User: The target is an SRPBCC family protein from an Actinomycetes bacterium.

Target sequence: MRNETRTARGAYCAVVPGFELTMEIARLPEDVFAYLTDVSNLPAWQSSARAAEADGRVRKGARIQERRSFMGRDVKTEVEVTAYEFPERFDLRSRSGPVSYEIRHELKRAGAATRLHVRADVKVGPMMRIPAQGPLKMAEREFRSDFERLKTILETP

Starting antibody Fv, numbered sequentially along each chain: VH: EVQLVESGAEVKKPGASVKVSCKASGYTFTDYILTWVRQAPGQGLEWMGWIDPEDGDANYAQRLQGRVTMTTDTSTSTAYMELRSLRSDDTAVYYCARMVLMSFYSGYSWFDPWGQGTLVTVSS VL: DIQMTQSPSSLSASVGDRVTITCRASQSISSYLNWYQQKPGKAPKLLISAADFLQSGVPSRFSGSGSGTDFTLTISSLQPDDFATYYCQQDLASPVTFGQGTKLEIK

Modelled complex:
């Protein structure tokens, strides 16, 4: 979403640039949540991820150290768990890297399945500009592809 | 090999329109945004806008808003840029270029590859 | 809009020289900067992305550095094939903007 006059008056909420997706996964929320929050699984379903480790048990306030590869270049990043509510909510915030982002996962029971809603926000701060619209659309495509992989893994006996 | 091949040079009079084509090969056309950039003789590069082949969504430079239309034909993997109400200062080489995104987590993007360019000359 | 200013606008150098070209952004762009090479009559070619990431097939004599507002492209030992115009480009914000170019001539 684009906001051309996002803080013109300062009197109303600015729309945060980002994207969201919703999908149904044919597994119970407890199973989806357990897989999603086990950070050692990250390389299996996120295309850029090579490794991830949490500083202790994954819970609100935990730090997660990630290694990612981009066209042969390894980058270390850190995220923080900002919400952890089994089996319904898992939120993350970037703590390092050139882009500031937040990712929110909401899981709802849908019979024997889970409705997963994911919202990714690019944090608008004093030192960051709103990303160009083209890169954001391509980022959404990458994000969707990763979550489709997660769904496939969880639905495979 | 990823390639972008553009249509041939054109000569136009002021007030006419031009439509430049850009045929893509070597990759999945709908996976990448296509961008148009022009270069007046002896001058630098000016971004014109981009189009997403997946849904046809396009965004144009403000200077060109109302005069430019970008479209795609996914069955032929071809992008089009039409510039209307041509003026002499629209004389330029028109490039298409593929936008590449490194990753959501990095946010870096660039143009690779570029078409060979299409010279459009506007003269009375 | 983010203005990109290159310097020098042109320069002449000899084969073997170390050449440095600079690019300055009107506001911080972190490392959201790309470098392109353009030879006469040809399309631009990507050399460096993300300020310092050398593209595949680009000779190792090319390097990039910088963050924030000030960036450099360096050719460590100039070769005859390096005669071209060089452009920086920011990819942080719309509209995408390019520097005015630096024309490199070989003596």
């Amino acid at each position: 979403m684009r906001n051309e006059t996002r803080t013109a008056r300062g009197a109303y909420c600015a729309v945060v640039p980002g994207f969201e997706l919703t999908m149904e996964i044919a597994r119970l929320p407890e199973d989806v949540f357990a897989y999603l929050t086990d950070v050692s699984n990250l390389p299996a379903w996120q295309s850029s991820a090579r490794a991830a480790e949490a500083d202790g048990r994954v819970r609100k306030g935990a730090r997660i150290q990630e290694r990612r590869s981009f066209m042969g270049r390894d980058v270390k990043t850190e995220v923080e768990v900002t919400a952890y509510e089994f089996p319904e909510r898992f939120d993350l915030r970037s703590r390092s890297g050139p882009v500031s982002y937040e990712i929110r996962h909401e899981l709802k029971r849908a019979g024997a399945a889970t409705r997963l809603h994911v919202r990714a926000d690019v944090k608008v701060g004093p030192m960051m500009r709103i990303p160009a619209q083209g890169p954001l659309k391509m980022a959404e495509r990458e994000f969707r592809s990763d979550f489709e992989r997660l769904k496939t893994i969880l639905e495979t006996p | 090999e990823v390639q972008l091949v553009e249509s041939g040079a054109e000569v136009k009079k002021p007030g006419a329109s031009v439509k430049v084509s850009c045929k893509a090969s070597g990759y999945t056309f709908t996976d990448y945004i296509l961008t148009w950039v022009r270069q007046a003789p002896g001058q630098g590069l000016e971004w014109m806008g981009w189009i997403d082949p997946e849904d046809g969504d396009a965004n144009y430079a403000q200077r060109l808003q109302g005069r430019v239309t970008m479209t795609t034909d996914t069955s032929t993997s071809t992008a089009y840029m039409e510039l209307r109400s041509l003026r002499s200062d629209d004389t330029a080489v028109y490039y298409c270029a593929r936008m590449v995104l490194m990753s959501f987590y990095s946010g870096y993007s660039w143009f690779d590859p570029w078409g060979q360019g299409t010279l459009v000359t506007v003269s009375s | 809009d983010i203005q990109m200013t290159q310097s020098p606008s042109s320069l002449s150098a000899s084969v073997g020289d170390r050449v440095t070209i600079t690019c300055r952004a009107s506001q911080s762009i972190s490392s959201y900067l790309n470098w392109y090479q353009q030879k006469p009559g040809k399309a631009p070619k990507l050399l460096i992305s993300a300020a310092d990431f050398l593209q595949s097939g680009v000779p190792s004599r090319f390097s990039g550095s910088g963050s924030g507002t000030d960036f450099t492209l360096t050719i460590s030992s100039l070769q005859p094939d390096d005669f071209a115009t060089y452009y920086c480009q920011q990819d942080l914000a719309s509209p995408v903007t390019f520097g005015q170019g630096t024309k490199l001539e070989i003596k």

Model: All structures and outcomes here are predicted, not measured.

User: What does VH p.Ser103Ala/p.Phe104Tyr do?

Model: It ranks far worse than the starting design, with no reliable pose. In CDR-H3, VH Ser103 hydrogen-bonds to target Glu142, and VH Phe104 sits among target Phe19, Tyr101, Ala120 and Ala139. A hydroxyl may suit that greasy pocket poorly, but neither mutation is isolated.

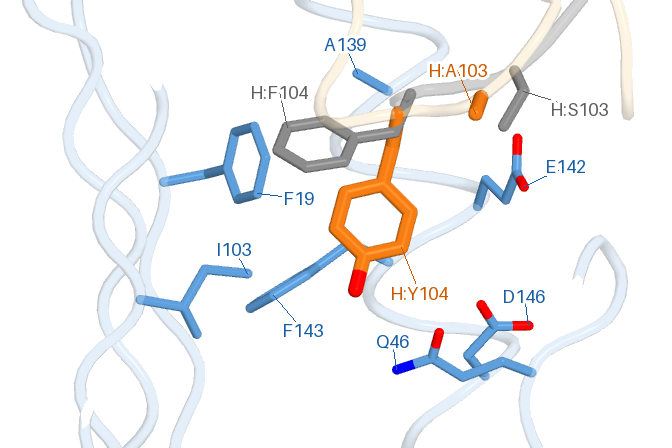
VH p.Ser103Ala/p.Phe104Tyr near target Phe19, Ala139 and Glu142, with old side chains gray, new ones orange and target residues blue. Each close-up shows one of several predicted models, with close polar atoms joined by dashes; some don't hold up in repeat predictions, and the text doesn't count them.

User: And VH p.Leu101Phe/p.Gly107Leu/VL p.Phe53Tyr?

Model: This mutant is predicted to strengthen binding and becomes the parent. VH Phe101 adds target Pro135 to leucine's contacts with Met138 and Ala139. VH Leu107 rests on target Val99 and Pro131, which glycine hardly reaches. VL Tyr53 keeps target Arg73 and hydrogen-bonds to the Met71 backbone. Together these gains seem to outweigh VH Ser103 losing its hydrogen bond.

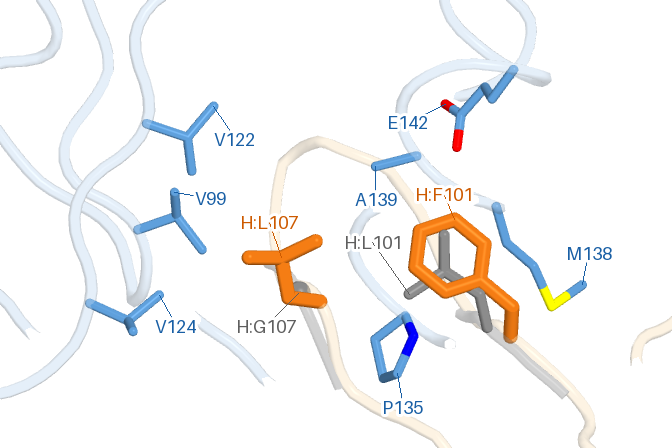
VH p.Leu101Phe/p.Gly107Leu beside target Val99, Pro135, Met138 and Ala139.

User: What about VH p.Ser103Arg/VL p.Ala93Pro?

Model: Expect a much weaker binder. VH Arg103 trades target Phe70 for a salt bridge to Glu142, while VL position 93 stays peripheral. The pose shifts, separating VH Phe104 from target Phe19 and VH Asn59 from target Gln133, perhaps because arginine is too long here.

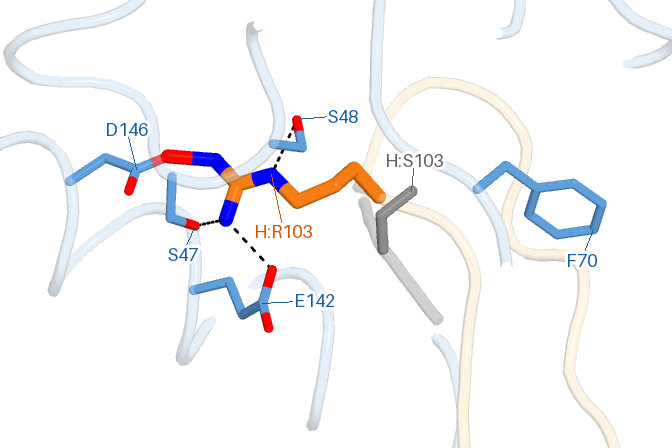
VH p.Ser103Arg with target Ser47, Ser48, Phe70 and Glu142.

User: How does VL p.Tyr53Gln/p.Leu92Val fare?

Model: It ranks worse. VL Gln53 keeps target Arg73 but lets go of Met71. VL Val92 still meets target Val124, but without leucine's backbone hydrogen bond to Ala132. Either loss could matter.

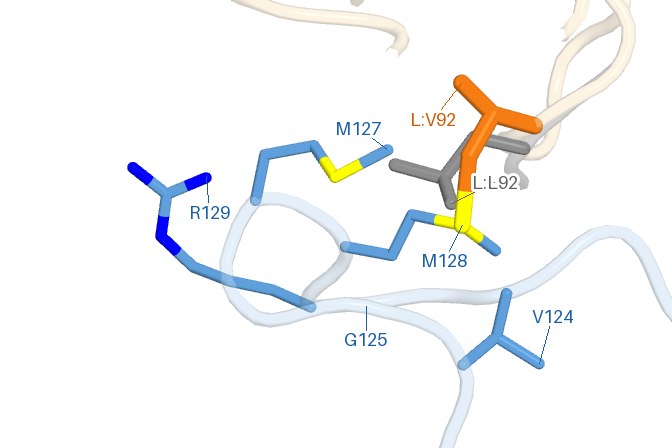
VL p.Leu92Val near target Val124 and Met128.

User: And VH p.Asp57Tyr/p.Tyr105Ser?

Model: The pair is expected to hurt. In CDR-H2, VH position 57 loses its salt bridge to target Lys137. VH Ser105 makes a backbone hydrogen bond to target Val99, probably poor compensation for tyrosine's bond to Gln46 and its packing against Arg68, Phe70 and Tyr101.

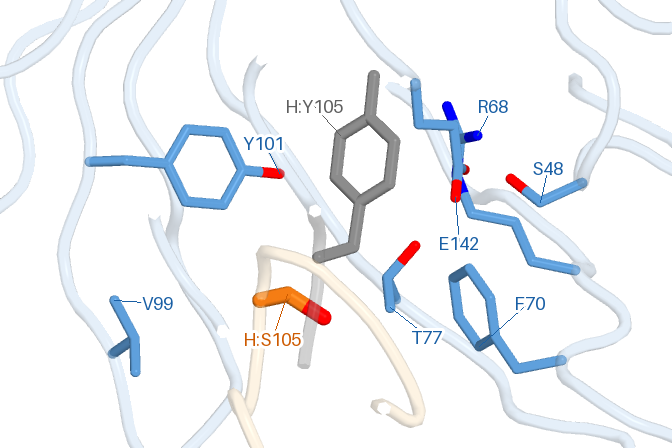
VH p.Tyr105Ser among target Arg68, Phe70, Val99 and Tyr101.

User: What happens with VH p.Asp57Ile/VL p.Tyr32Trp?

Model: Binding is predicted to weaken. VL Trp32 lies against target Pro98, Val99 and Val124, improving on tyrosine's glancing contact. However, uncharged VH Ile57 cannot pair with target Lys137, which may cost more than the packing gains.

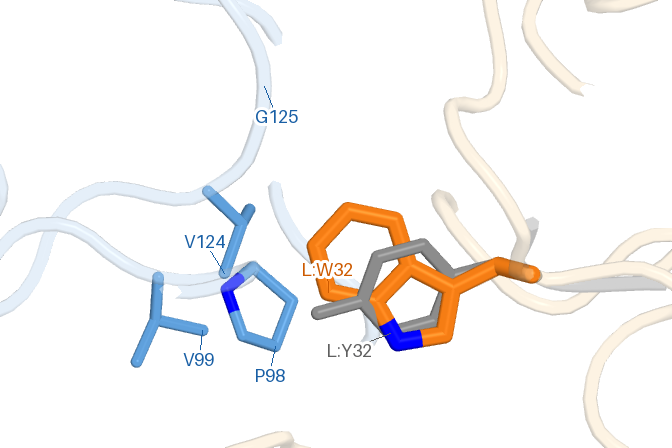
VL p.Tyr32Trp beside target Pro98, Val99 and Val124.

User: And VH p.Tyr32Lys/p.Tyr105Ser?

Model: This ranks worse than the parent. VH position 32 only brushes target Met138 and Arg141 either way. VH Ser105 retains just target Tyr101, so the missing ring is the likelier cause, though lysine near target Arg141 could also be unfavorable.

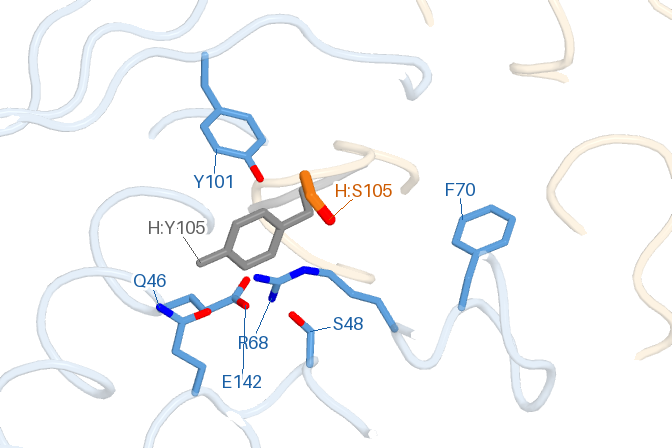
VH p.Tyr105Ser with target Gln46, Arg68, Phe70 and Tyr101.

User: What about VH p.Ser103Asn/VL p.Asp91Glu?

Model: These mutations are expected to help, and both carry forward. VH Asn103 exchanges serine's contact with target Phe70 for one with Ser48, plus a hydrogen bond to the Ser69 backbone. A compact amide plausibly suits this polar spot. VL position 91 remains marginal, though its contribution is not separated.

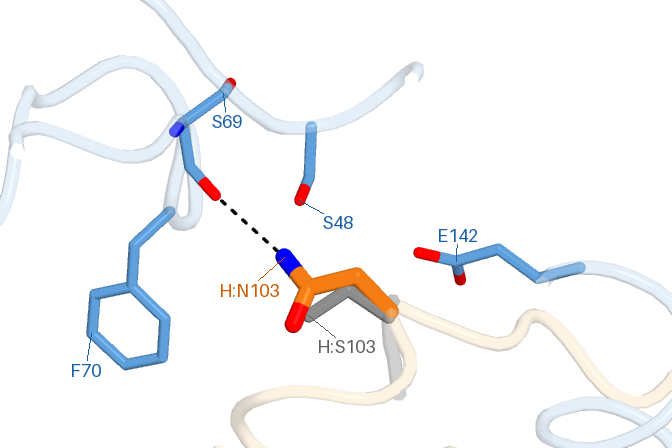
VH p.Ser103Asn beside target Ser48, Ser69 and Phe70.

User: How about VH p.Ile33Leu/p.Met102Glu?

Model: The mutant ranks better and becomes the parent. VH Glu102 preserves methionine's packing against target Phe70 and Met71 and adds a hydrogen bond to the Met71 backbone, possibly securing that loop. VH Leu33 keeps target Gly134 and Met138 but drops Lys137.

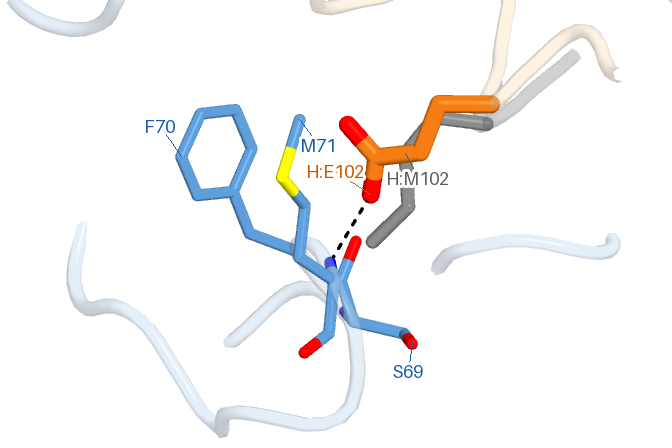
VH p.Met102Glu against target Ser69, Phe70 and Met71.

User: And VH p.Leu107Pro/VL p.Tyr32Gln?

Model: A weaker binder is expected. VH Pro107 keeps target Val99 and gains Val124, while VL Gln32 gives up tyrosine's contact with that valine. Losing the ring, or constraining CDR-H3 with proline, might be responsible.

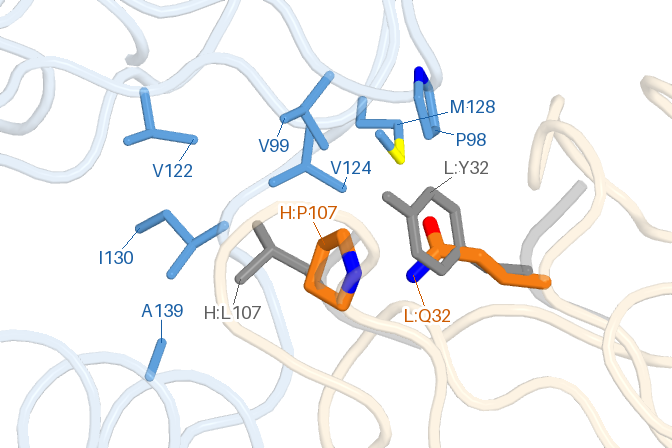
VH p.Leu107Pro/VL p.Tyr32Gln near target Val99, Val124 and Met128.

User: What does VH p.Phe101Leu/VL p.Ser49Gly/p.Tyr53Leu do?

Model: It is predicted to weaken binding. VH Leu101 touches the same residues as phenylalanine, and VL framework position 49 loses only a faint contact. VL Leu53 still meets target Met71 and Arg73, but its side chain cannot hydrogen-bond. VH Phe104 also loses packing against target Glu142, so the cause is uncertain.

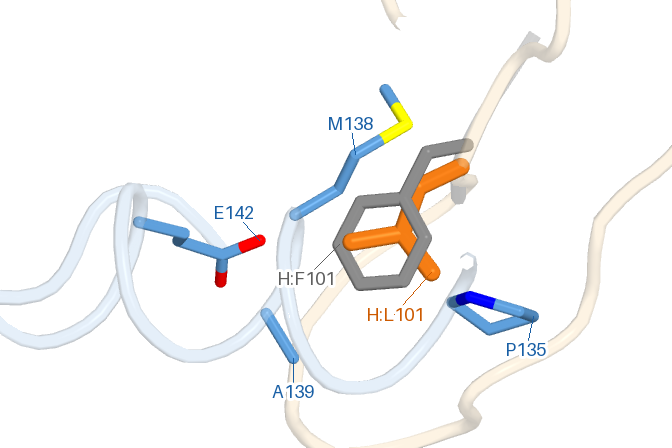
VH p.Phe101Leu beside target Pro135, Met138 and Ala139.

User: And VL p.Ile29Val/p.Ala93Leu?

Model: The ranking hardly moves, so the parent stays. VL position 29 has no lasting target contact either way. VL Leu93 reaches target Arg129, beyond alanine's light contacts, but VH Tyr108 leaves target Pro98, so the changes may cancel.

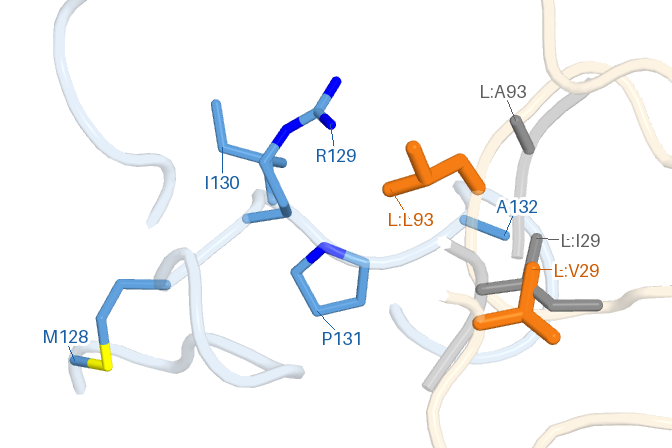
VL p.Ile29Val/p.Ala93Leu near target Arg129, Pro131 and Ala132.

User: What about VL p.Ser28Tyr/p.Tyr53Gln?

Model: It ranks about level, and the parent is kept. VL Tyr28 gains contacts with target Gly125 and Pro126. This time VL Gln53 stays against target Met71 and hydrogen-bonds to Arg73 instead. A polar substitute seems tolerable, unless VL Tyr28 masks a loss.

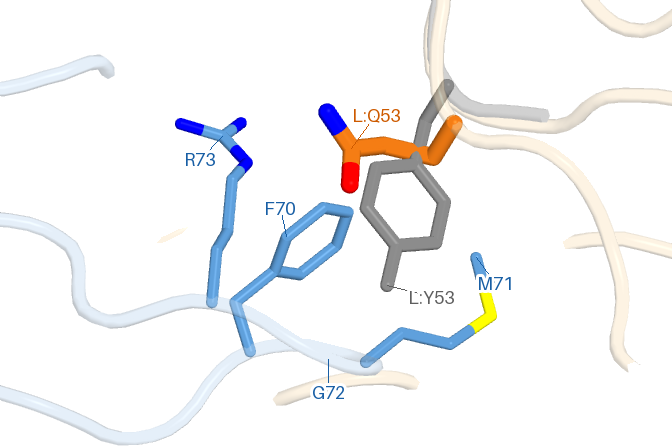
VL p.Tyr53Gln with target Met71 and Arg73.

User: And VH p.Asp52Thr/p.Phe104Gly/p.Tyr108Phe?

Model: This is expected to hurt badly, and no dependable pose emerges. Threonine removes the charge with which VH Asp52 bridges target Lys137 and Arg141, while glycine removes the ring filling the target's Phe19 pocket. Both look costlier than dropping a hydroxyl from VH Tyr108, beside target Phe70, Met71 and Pro98, but none is isolated.

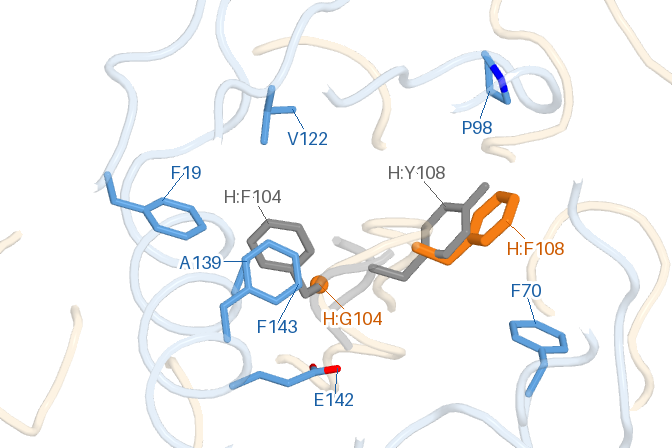
VH p.Phe104Gly/p.Tyr108Phe among target Phe19, Phe70, Pro98 and Phe143.

User: How does VH p.Phe104Val/VL p.Tyr53Trp compare?

Model: It ranks worse. VH Val104 keeps the backbone hydrogen bond to target Glu142 but no longer reaches Val122 or Phe143, probably underfilling the pocket. VL Trp53 retains tyrosine's packing without its hydrogen bond to target Met71.

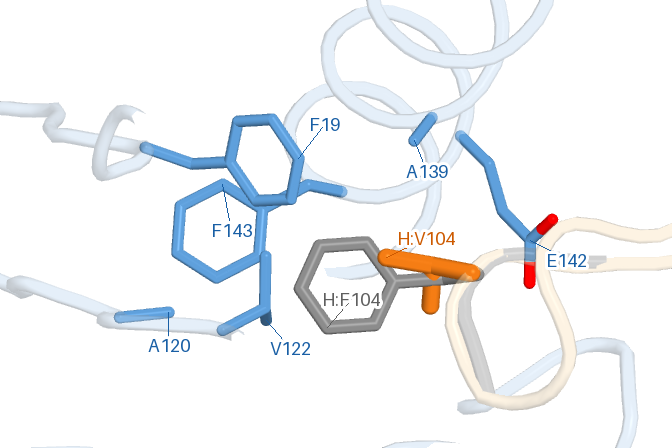
VH p.Phe104Val with target Phe19, Val122, Glu142 and Phe143.

User: Which design is best overall, and what does this target want?

Model: The best carries VH p.Ile33Leu/p.Leu101Phe/p.Met102Glu/p.Ser103Asn/p.Gly107Leu/VL p.Phe53Tyr/p.Asp91Glu. It ranks far better than the start, with a confidently predicted interface.

Final sequence: VH: EVQLVESGAEVKKPGASVKVSCKASGYTFTDYLLTWVRQAPGQGLEWMGWIDPEDGDANYAQRLQGRVTMTTDTSTSTAYMELRSLRSDDTAVYYCARMVFENFYSLYSWFDPWGQGTLVTVSS VL: DIQMTQSPSSLSASVGDRVTITCRASQSISSYLNWYQQKPGKAPKLLISAADYLQSGVPSRFSGSGSGTDFTLTISSLQPDDFATYYCQQELASPVTFGQGTKLEIK

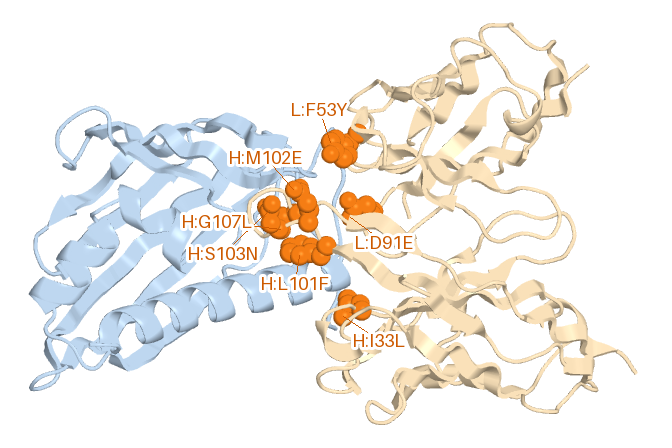
The final complex, target pale blue and binder pale orange, with side chains that differ from the start as orange spheres.

Model: The predictions favor a largely hydrophobic CDR-H3: VH Phe104 in the pocket lined by target Phe19, Val122 and Phe143, VH Phe101 on the helix bearing target Met138, VH Tyr105 against target Arg68 and Tyr101, and VH Leu107 on target Val99. Acidic VH Asp52, Glu54, Asp55 and Asp57 complement target Lys137 and Arg141. The target backbone at Ser69 and Met71 suits hydrogen-bonding side chains such as VH Asn103, VH Glu102 and VL Tyr53.

Because mutations come in groups, these preferences are inferences. The predictions argue against replacing VH Phe104, shrinking VH Tyr105, removing CDR-H2's negative charges, putting arginine at VH position 103, or placing leucine or tryptophan at VL position 53.